# Designing a minibinder for an Actinomycetes ABC transporter domain-containing protein

The target is an ABC transporter domain-containing protein from Actinomycetes.

Target sequence: MIDVRGLGVQAGEHWLFDGLDFEVEAGECAVIVGPNGVGKSTLLRCLYGTQTPQRGRVVVAGGKPDERDVSFRRKVSVLFDDSDFFAELTPLQHLELLEGSFGADLGDFDALLADAGLAERAKVTAGKFSAGQRRRLLLLGATARPHDVLLLDEPERALDVAGKEWLTSLIKRSTDAGAAVVVATHHPPLLEAADSTLELW

Starting binder sequence: MFILDDFSYSELKKIKKLFPKNPKKILKLFKKFKEQGDFKKFFKILKKAIDGNKPEIVDEFLKKN

Modelled complex:
């Protein structure tokens, strides 16, 4: 779960937000809404520990966010705007690395790729992917590994209608498995499906 | 890169800078350690290159092996 108390973050001399309080329980999805530039990505980075807040306390997955800590990274998965992959490897090879890294059985790779809409690209190097295929591979990598918390920054970007429906199903599967999910999104079905909404102005 | 257990987020960003567009190098390293069944060594070699800011560490390893 996620627990935030009195959180304040500055961008230069300007407060993006201050005094922010919220929590997300296991099995729940919260959405962050607000104008571009209001601090949605910054908030997600505070939850992951890649941004240090000026004020407040953050607890994620039972501890203080520390992306240098292996036990934290094993529990918390993210998709940020600068998430990427090895362009010279195929999706199958990426799944092999992911399985080897986490020491977890991810299951049937062909089934995972088919679910992601990447079955016909399974042996194509990822550098040749369209923007939508890149997004699908990144979402697959963020969700196929074990996680107690999933943080997604505008995950619908570059996805077509079918991809956005798949994204909604990924989030539901994650919450059904007991994960806490936080999504910065403009996609109305995700806004409507969320258990809670955090508005930033 | 994929968020991997073996690297912090900051380390993953450095990989992008060190190996911008050499598709043969990373693939060759992957294939070598896949055949050995030892992806921890794959991660270790990349981590050494990142820590030293020396992408040639991968080249040197591949030439020796």
């Amino acid at each position: 779960m996620i627990d935030v108390r009195g959180l304040g973050v500055q961008a230069g001399e300007h407060w993006l937000f201050d005094g922010l309080d919220f929590e997300v329980e296991a099995g729940e999805c919260a959405v962050i809404v607000g104008p571009n530039g209001v601090g949605k990505s910054t908030l997600l980075r505070c939850l992951y520990g890649t941004q240090t807040p000026q004020r407040g306390r953050v607890v994620v997955a039972g501890g203080k966010p520390d992306e240098r800590d292996v036990s934290f990274r094993r529990k918390v998965s993210v998709l940020f705007d600068d998430s990427d992959f090895f362009a010279e490897l195929t999706p199958l090879q990426h799944l092999e690395l992911l399985e080897g890294s986490f020491g977890a059985d991810l299951g049937d790779f062909d089934a995972l790729l088919a679910d992601a809409g990447l079955a016909e690209r399974a042996k194509v190097t990822a550098g040749k992917f369209s923007a939508g295929q890149r997004r699908r591979l990144l979402l697959l990598g963020a969700t196929a590994r074990p996680h107690d918390v999933l943080l997604l920054d505008e995950p619908e970007r570059a996805l077509d209608v079918a991809g956005k429906e798949w994204l909604t199903s990924l989030i539901k599967r994650s919450t059904d498995a007991g994960a806490a999910v936080v999504v910065a999104t403009h996609h109305p079905p995700l806004l409507e499906a969320a258990d809670s909404t955090l508005e930033l102005w | 890169m994929f968020i991997l257990d073996d690297f912090s987020y900051s380390e993953l960003k450095k990989i992008k800078k060190l190996f911008p567009k050499n598709p043969k190098k990373i693939l060759k390293l992957f294939k070598k350690f896949k055949e050995q069944g030892d992806f921890k060594k794959f991660f270790k070699i990349l981590k050494k290159a990142i820590d030293g800011n020396k992408p040639e560490i991968v080249d040197e390893f591949l030439k020796k092996n």

All structures and outcomes here come from computation rather than laboratory measurement.

## The binder's N-terminal loop and first helix

Step 1 makes the binder mutations D6S, Y9Q and L27P, and scores about level with the starting design. Binder residue 6 loses its hydrogen bond to target S101, and Q9 gives up tyrosine's packing against target Y48, T50, F80 and D82. P27 adds contact with target E88, so losses and gains may offset each other. The starting design remains the template, the best design so far, on which each step builds.

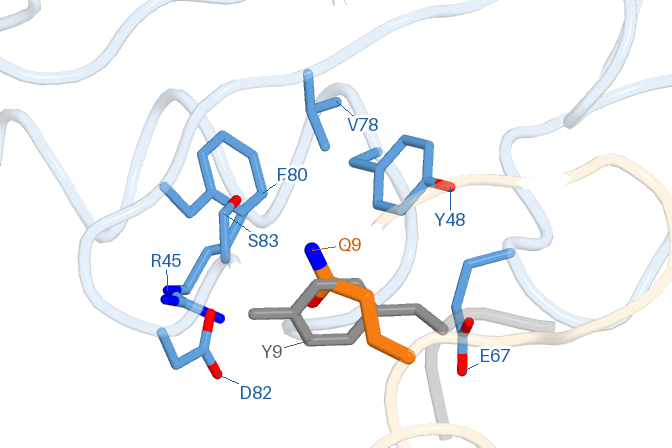
Y9Q near target Y48, F80 and D82, with the old side chain gray, the new one orange and target residues blue. Only one of the repeated predictions is pictured each time, with dashes for its possible hydrogen bonds; some don't hold up in repeat predictions, and the text doesn't count them.

Step 2, I3Q, makes little predicted difference. Isoleucine rests against target V78, whereas glutamine also hydrogen-bonds to target Y48, S77, R145 and the V78 backbone. These bonds may only repay the cost of taking an amide out of water. The template is unchanged.

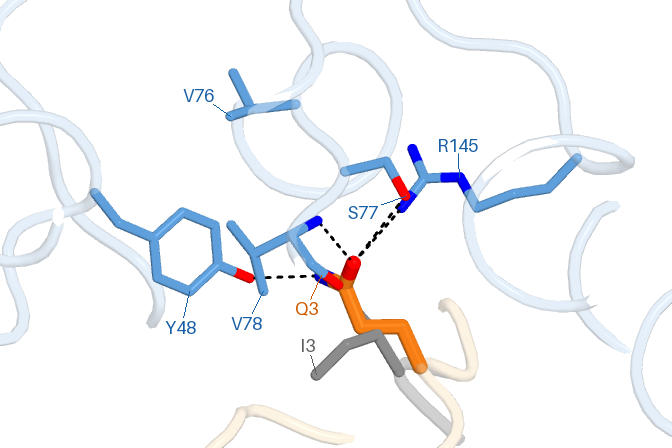
I3Q among target Y48, S77, V78 and R145.

Step 3 combines Y9H, S10Q and F30H, for a large predicted loss. In the template, Y9 lies against target Y48 and F80, S10 bonds to target E67, and F30 covers target L89 and L97. The variant cannot be placed reliably, so its contacts offer no explanation, and it is discarded.

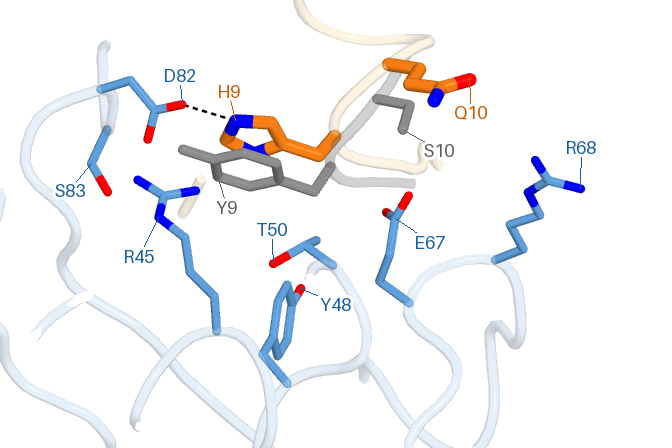
Y9H and S10Q near target Y48, E67 and D82.

Step 4 joins I3Q with D5L and Y9L, and scores above the template. Q3 again bonds to target Y48 and R145. L5 trades aspartate's salt bridge with target R74 for added packing against target V70 and R73, while L9 keeps contact with target Y48 and F80. Leucine plausibly suits position 5 because arginine stems offer nonpolar surface. Since I3Q alone is neutral, one or both leucines probably contribute. All three mutations enter the template.

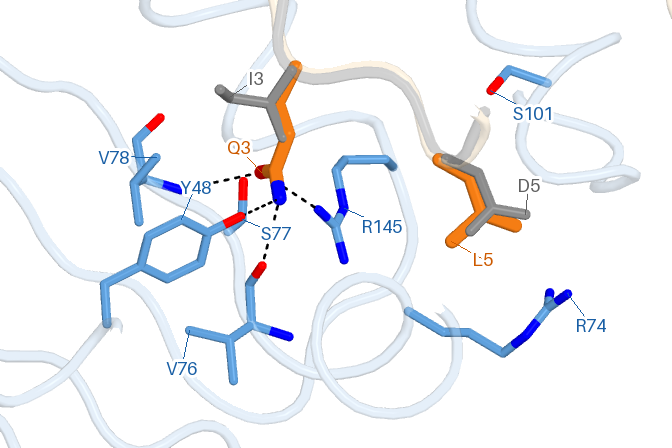
D5L and I3Q with target Y48, R74, S101 and R145.

In step 5, D6Y, F30A and K34A are expected to hurt greatly. They replace side chains that bond to target S101, cover target L97 and pair with target E96, respectively. Alanine is probably too short for the last two roles, but no dependable model of the complex emerges to show this. The template stands.

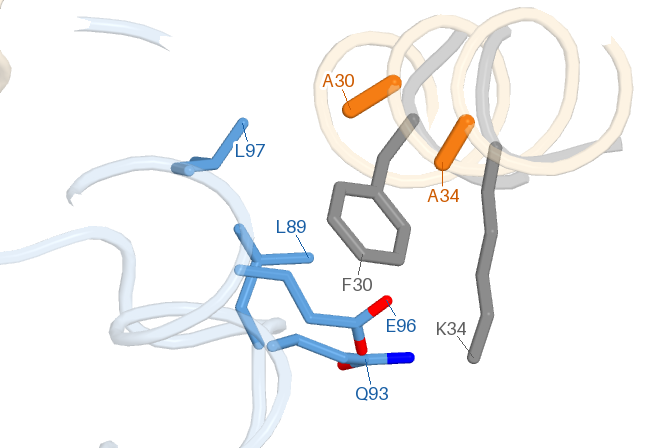
F30A and K34A, laid onto the earlier design's pose, beside target L89, Q93, E96 and L97.

Step 6, P23E, brings a predicted gain and is kept. Both side chains merely graze target E88, so local contacts do not explain it. Elsewhere, binder M1 regains a backbone hydrogen bond with target D84 and packing against target F85. Replacing proline may let the first helix settle differently.

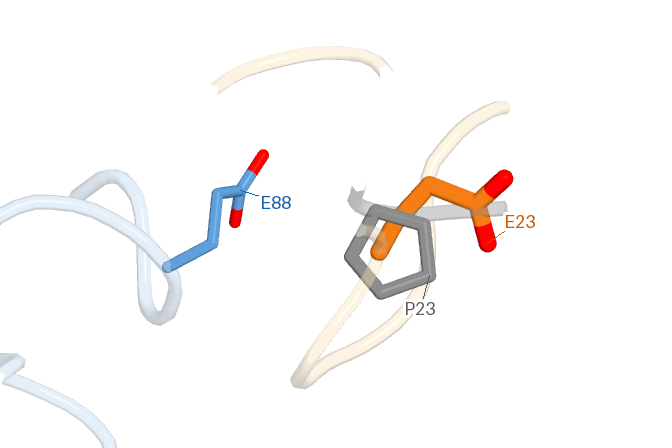
P23E beside target E88.

## Side-chain packing in and around the loop

With L4Y, K34R and F43L, step 7 scores far below the template and is dropped. The binder shifts, and Y4 enters the pocket of target H94, L98, L137 and G141, which binder F2 fills in the template. F2 loses its backbone bond to target D84, and L43 leaves target L97 and S101, although R34 preserves the salt bridge to target E96. No single mutation can be blamed.

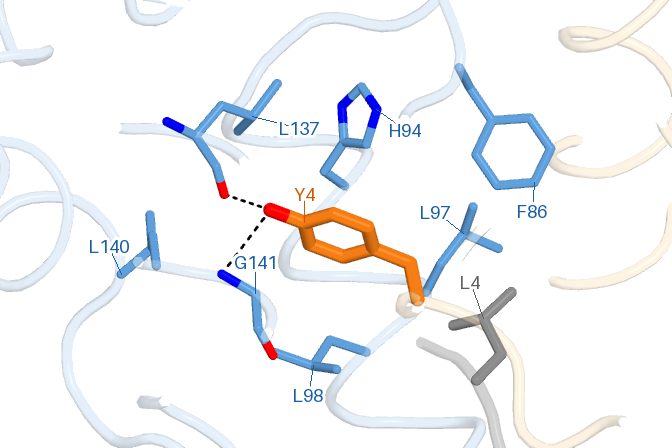
L4Y with target H94, L98, L137 and G141.

Step 8 tries F7L, K40L and F43Y, a predicted loss. L7 retains the backbone bond to target R73, and position 40 has no lasting contact either way. Y43 hydrogen-bonds to target S101 but abandons target L97, while binder F2 loses much of its pocket contact. Reduced nonpolar packing is a plausible cause, and the template stays.

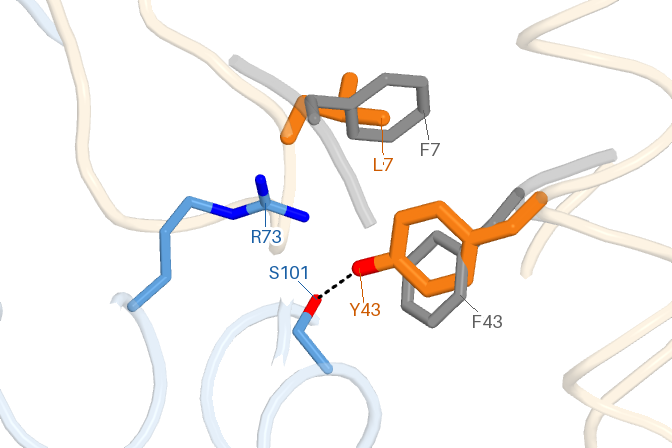
F43Y and F7L near target R73 and S101, with the old binder laid onto the new pose.

L9V, the sole mutation in step 9, is expected to hurt and is not kept. Valine holds the backbone bond to target E67 but no longer reaches target Y48 and F80. Glutamine loses that packing without net cost in step 1, amid other changes, so valine's poor fit to a helix may also matter.

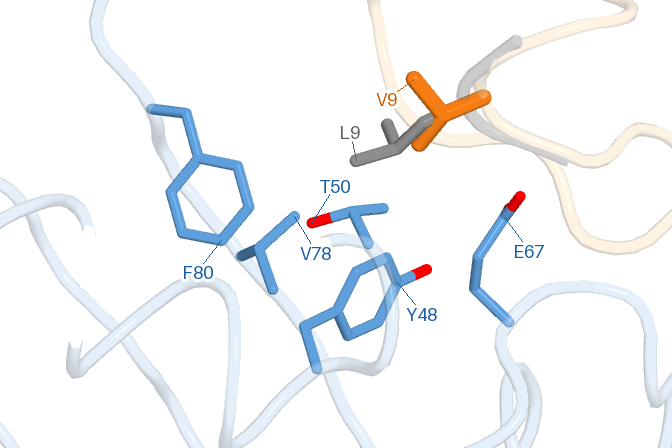
L9V beside target Y48, E67 and F80.

Step 10 introduces M1Y, L4T and K16N, and scores below the template. Residue 1 moves its backbone bond from target D84 to D82. The small, polar T4 loses target F86, L97 and L98, and N16 offers target D84 a hydrogen bond in place of a salt bridge. Any of these could contribute, and none is retained.

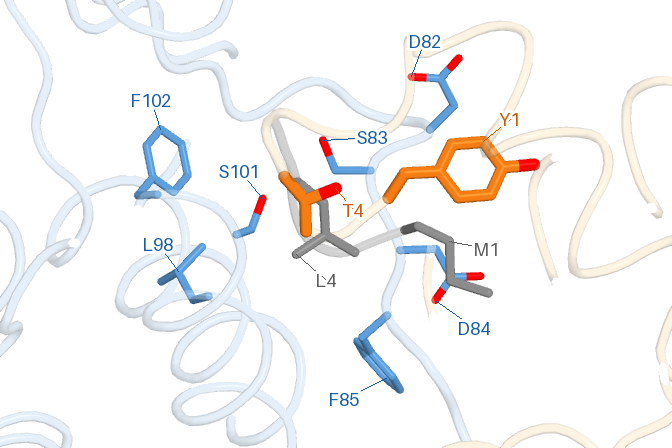
M1Y and L4T near target D82, D84, L98 and S101.

For step 11, M1W, F2A and K40Y give a predicted loss. A2 vacates the pocket and loses its backbone bond to target D84, while Y40 makes no stable contact. W1 takes over against target H94, L98, L137 and G141, but filling the pocket from the neighboring position apparently does not compensate. The template is unchanged.

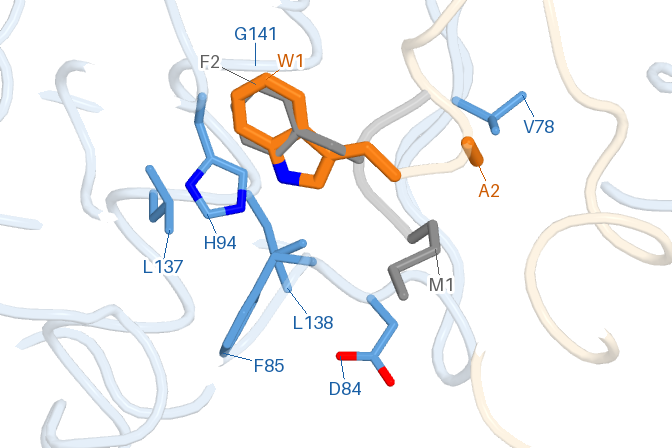
M1W and F2A with target D84, H94, L137 and G141.

Step 12, comprising L4M, D6M and S10V, scores far below the template and is set aside. M4 keeps target L97 and S101 but loses F86 and L98, and M6 cannot make aspartate's hydrogen bond to target S101. Position 10 only skims target E67 either way. A less firmly seated loop may explain the result.

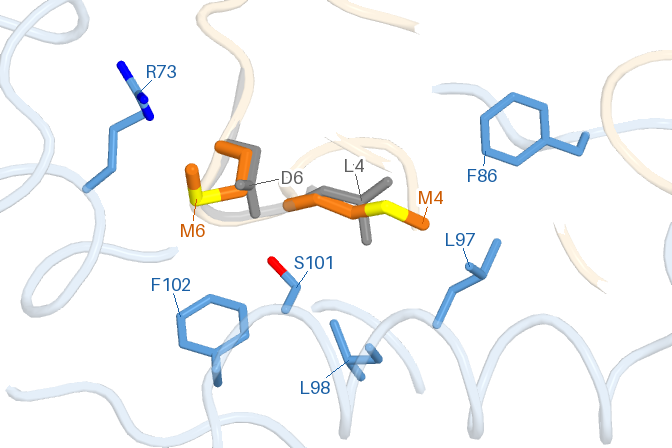
L4M and D6M near target F86, L97, L98 and S101.

## The polar margins and the pocket at target H94

Step 13, Q3D, is predicted to be roughly neutral. Aspartate keeps the hydrogen bond to target S77, loses the one to the target V78 backbone and forms a salt bridge with target R145. The exchange appears even, and Q3 stays in the template.

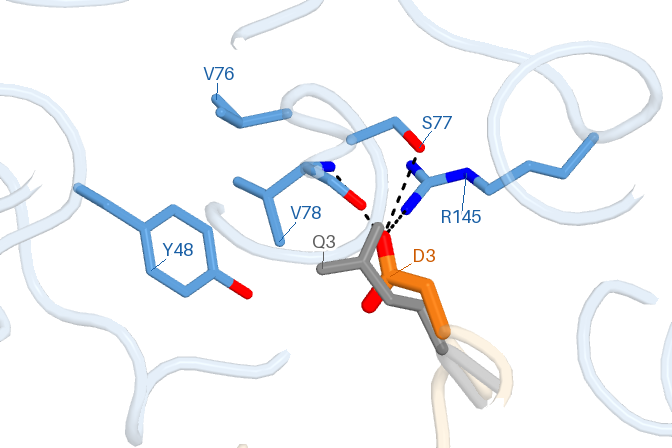
Q3D among target S77, V78 and R145.

In step 14, K21E is expected to hurt. Lysine lies against target A87, whereas glutamate finds no lasting partner. Reversing the charge may also be unfavorable near the target's acidic E88, although no direct repulsion appears. K21 is retained.

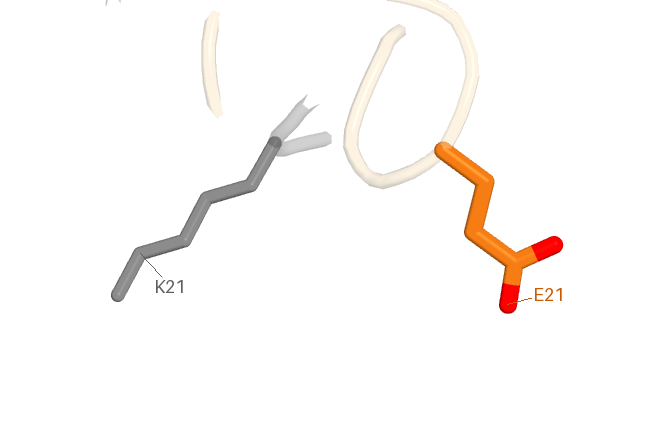
K21E, with the old binder laid onto the new pose and no target residue close enough to draw.

Step 15 makes F2I, S8D and P20K, for a predicted gain. I2 preserves the backbone bond to target D84 and stays in the pocket, exchanging contact with target L137 for F85. D8 settles against target E67 and R68, despite sharing E67's charge, and K20 brushes target E88. Binder K16 gains a bond to the target F85 backbone, and binder F19 meets target F86, perhaps because removing proline lets the helix adjust. The contributions cannot be separated, and all three mutations join the template.

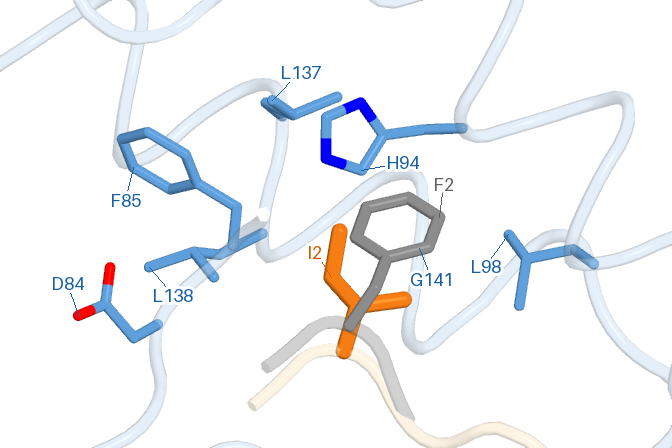
F2I with target D84, F85, H94, L98 and G141.

## The surface around target F86 and L97

Step 16 combines L4Y, D6P and K40L, with a large predicted loss. Of leucine's partners, Y4 keeps only target L97. P6 loses the bond to target S101, L40 remains unengaged, and binder I2 loses its backbone bond to target D84. Proline's restricted backbone may distort the loop. The template stands.

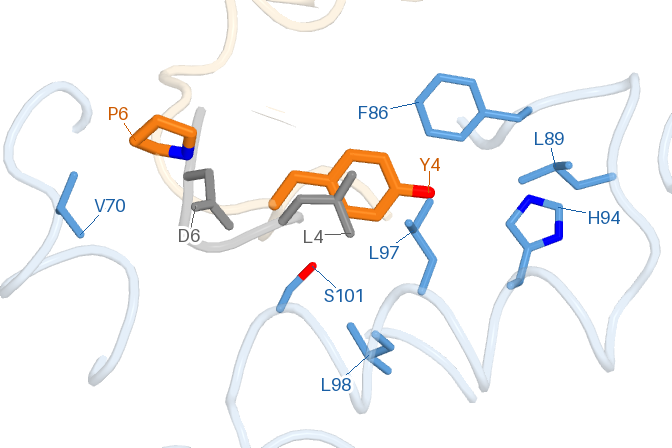
L4Y and D6P near target V70, F86, L97 and S101.

F19R, in step 17, scores far below the template and is rejected. Phenylalanine lies against target F86 and L89. Arginine keeps F86 and adds a salt bridge to target E88 and a bond to the target F85 backbone, but it loses L89, and binder K16 loses its own bond to F85. The new polar contacts apparently cannot replace nonpolar coverage.

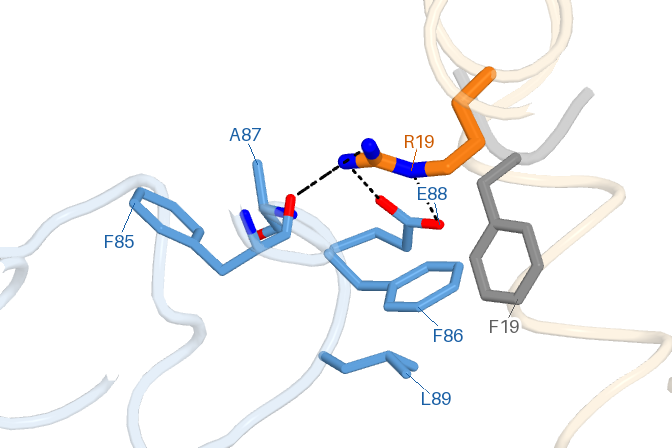
F19R beside target F85, F86, E88 and L89.

Step 18 tests L4Y, S10E and V58I, and scores about the same as the template, which is retained. Y4 keeps leucine's contacts with target F86, L97, L98 and S101, while positions 10 and 58 make no persistent contact. Tyrosine can therefore fit, suggesting that the losses in steps 7 and 16 depend on its accompanying mutations.

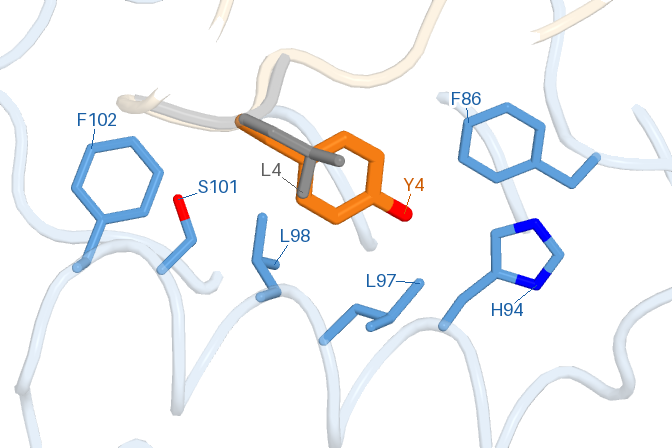
L4Y with target F86, L97, L98 and S101.

## The interface as a whole

The best design comes from step 15 and scores far above the start. It carries F2I, I3Q, D5L, S8D, Y9L, P20K and P23E.

Final sequence: MIQLLDFDLSELKKIKKLFKKNEKKILKLFKKFKEQGDFKKFFKILKKAIDGNKPEIVDEFLKKN

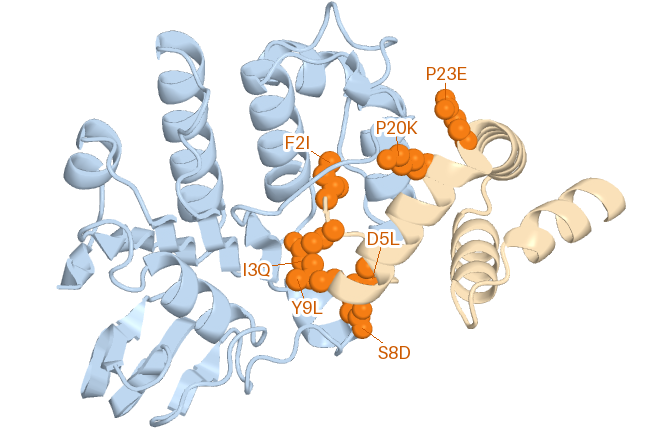
The final complex, with the target pale blue, the binder pale orange and side chains that differ from the start as orange spheres.

The predictions favor a binder loop held by backbone hydrogen bonds to target D84, R73 and S101, with substantial nonpolar side chains. Isoleucine or phenylalanine at position 2 fills the pocket by target H94, leucine or sometimes tyrosine at 4 spans target F86 and L98, and leucine at 5 lies along target V70 and R74. Position 3 tolerates isoleucine, glutamine or aspartate, while binder D6 bonds to target S101.

In the binder's helices, the predictions favor leucine over valine at 9, phenylalanine over arginine at 19, lysine over glutamate at 21 and glutamate over proline at 23. Binder F30, F39, F42 and F43 surround target L97, and binder K16 and K34 pair with target D84 and E96, though none of these is tested alone. The predictions disfavor combinations that strip away this nonpolar packing or put proline at position 6, and an added salt bridge does not by itself promise stronger modelled binding.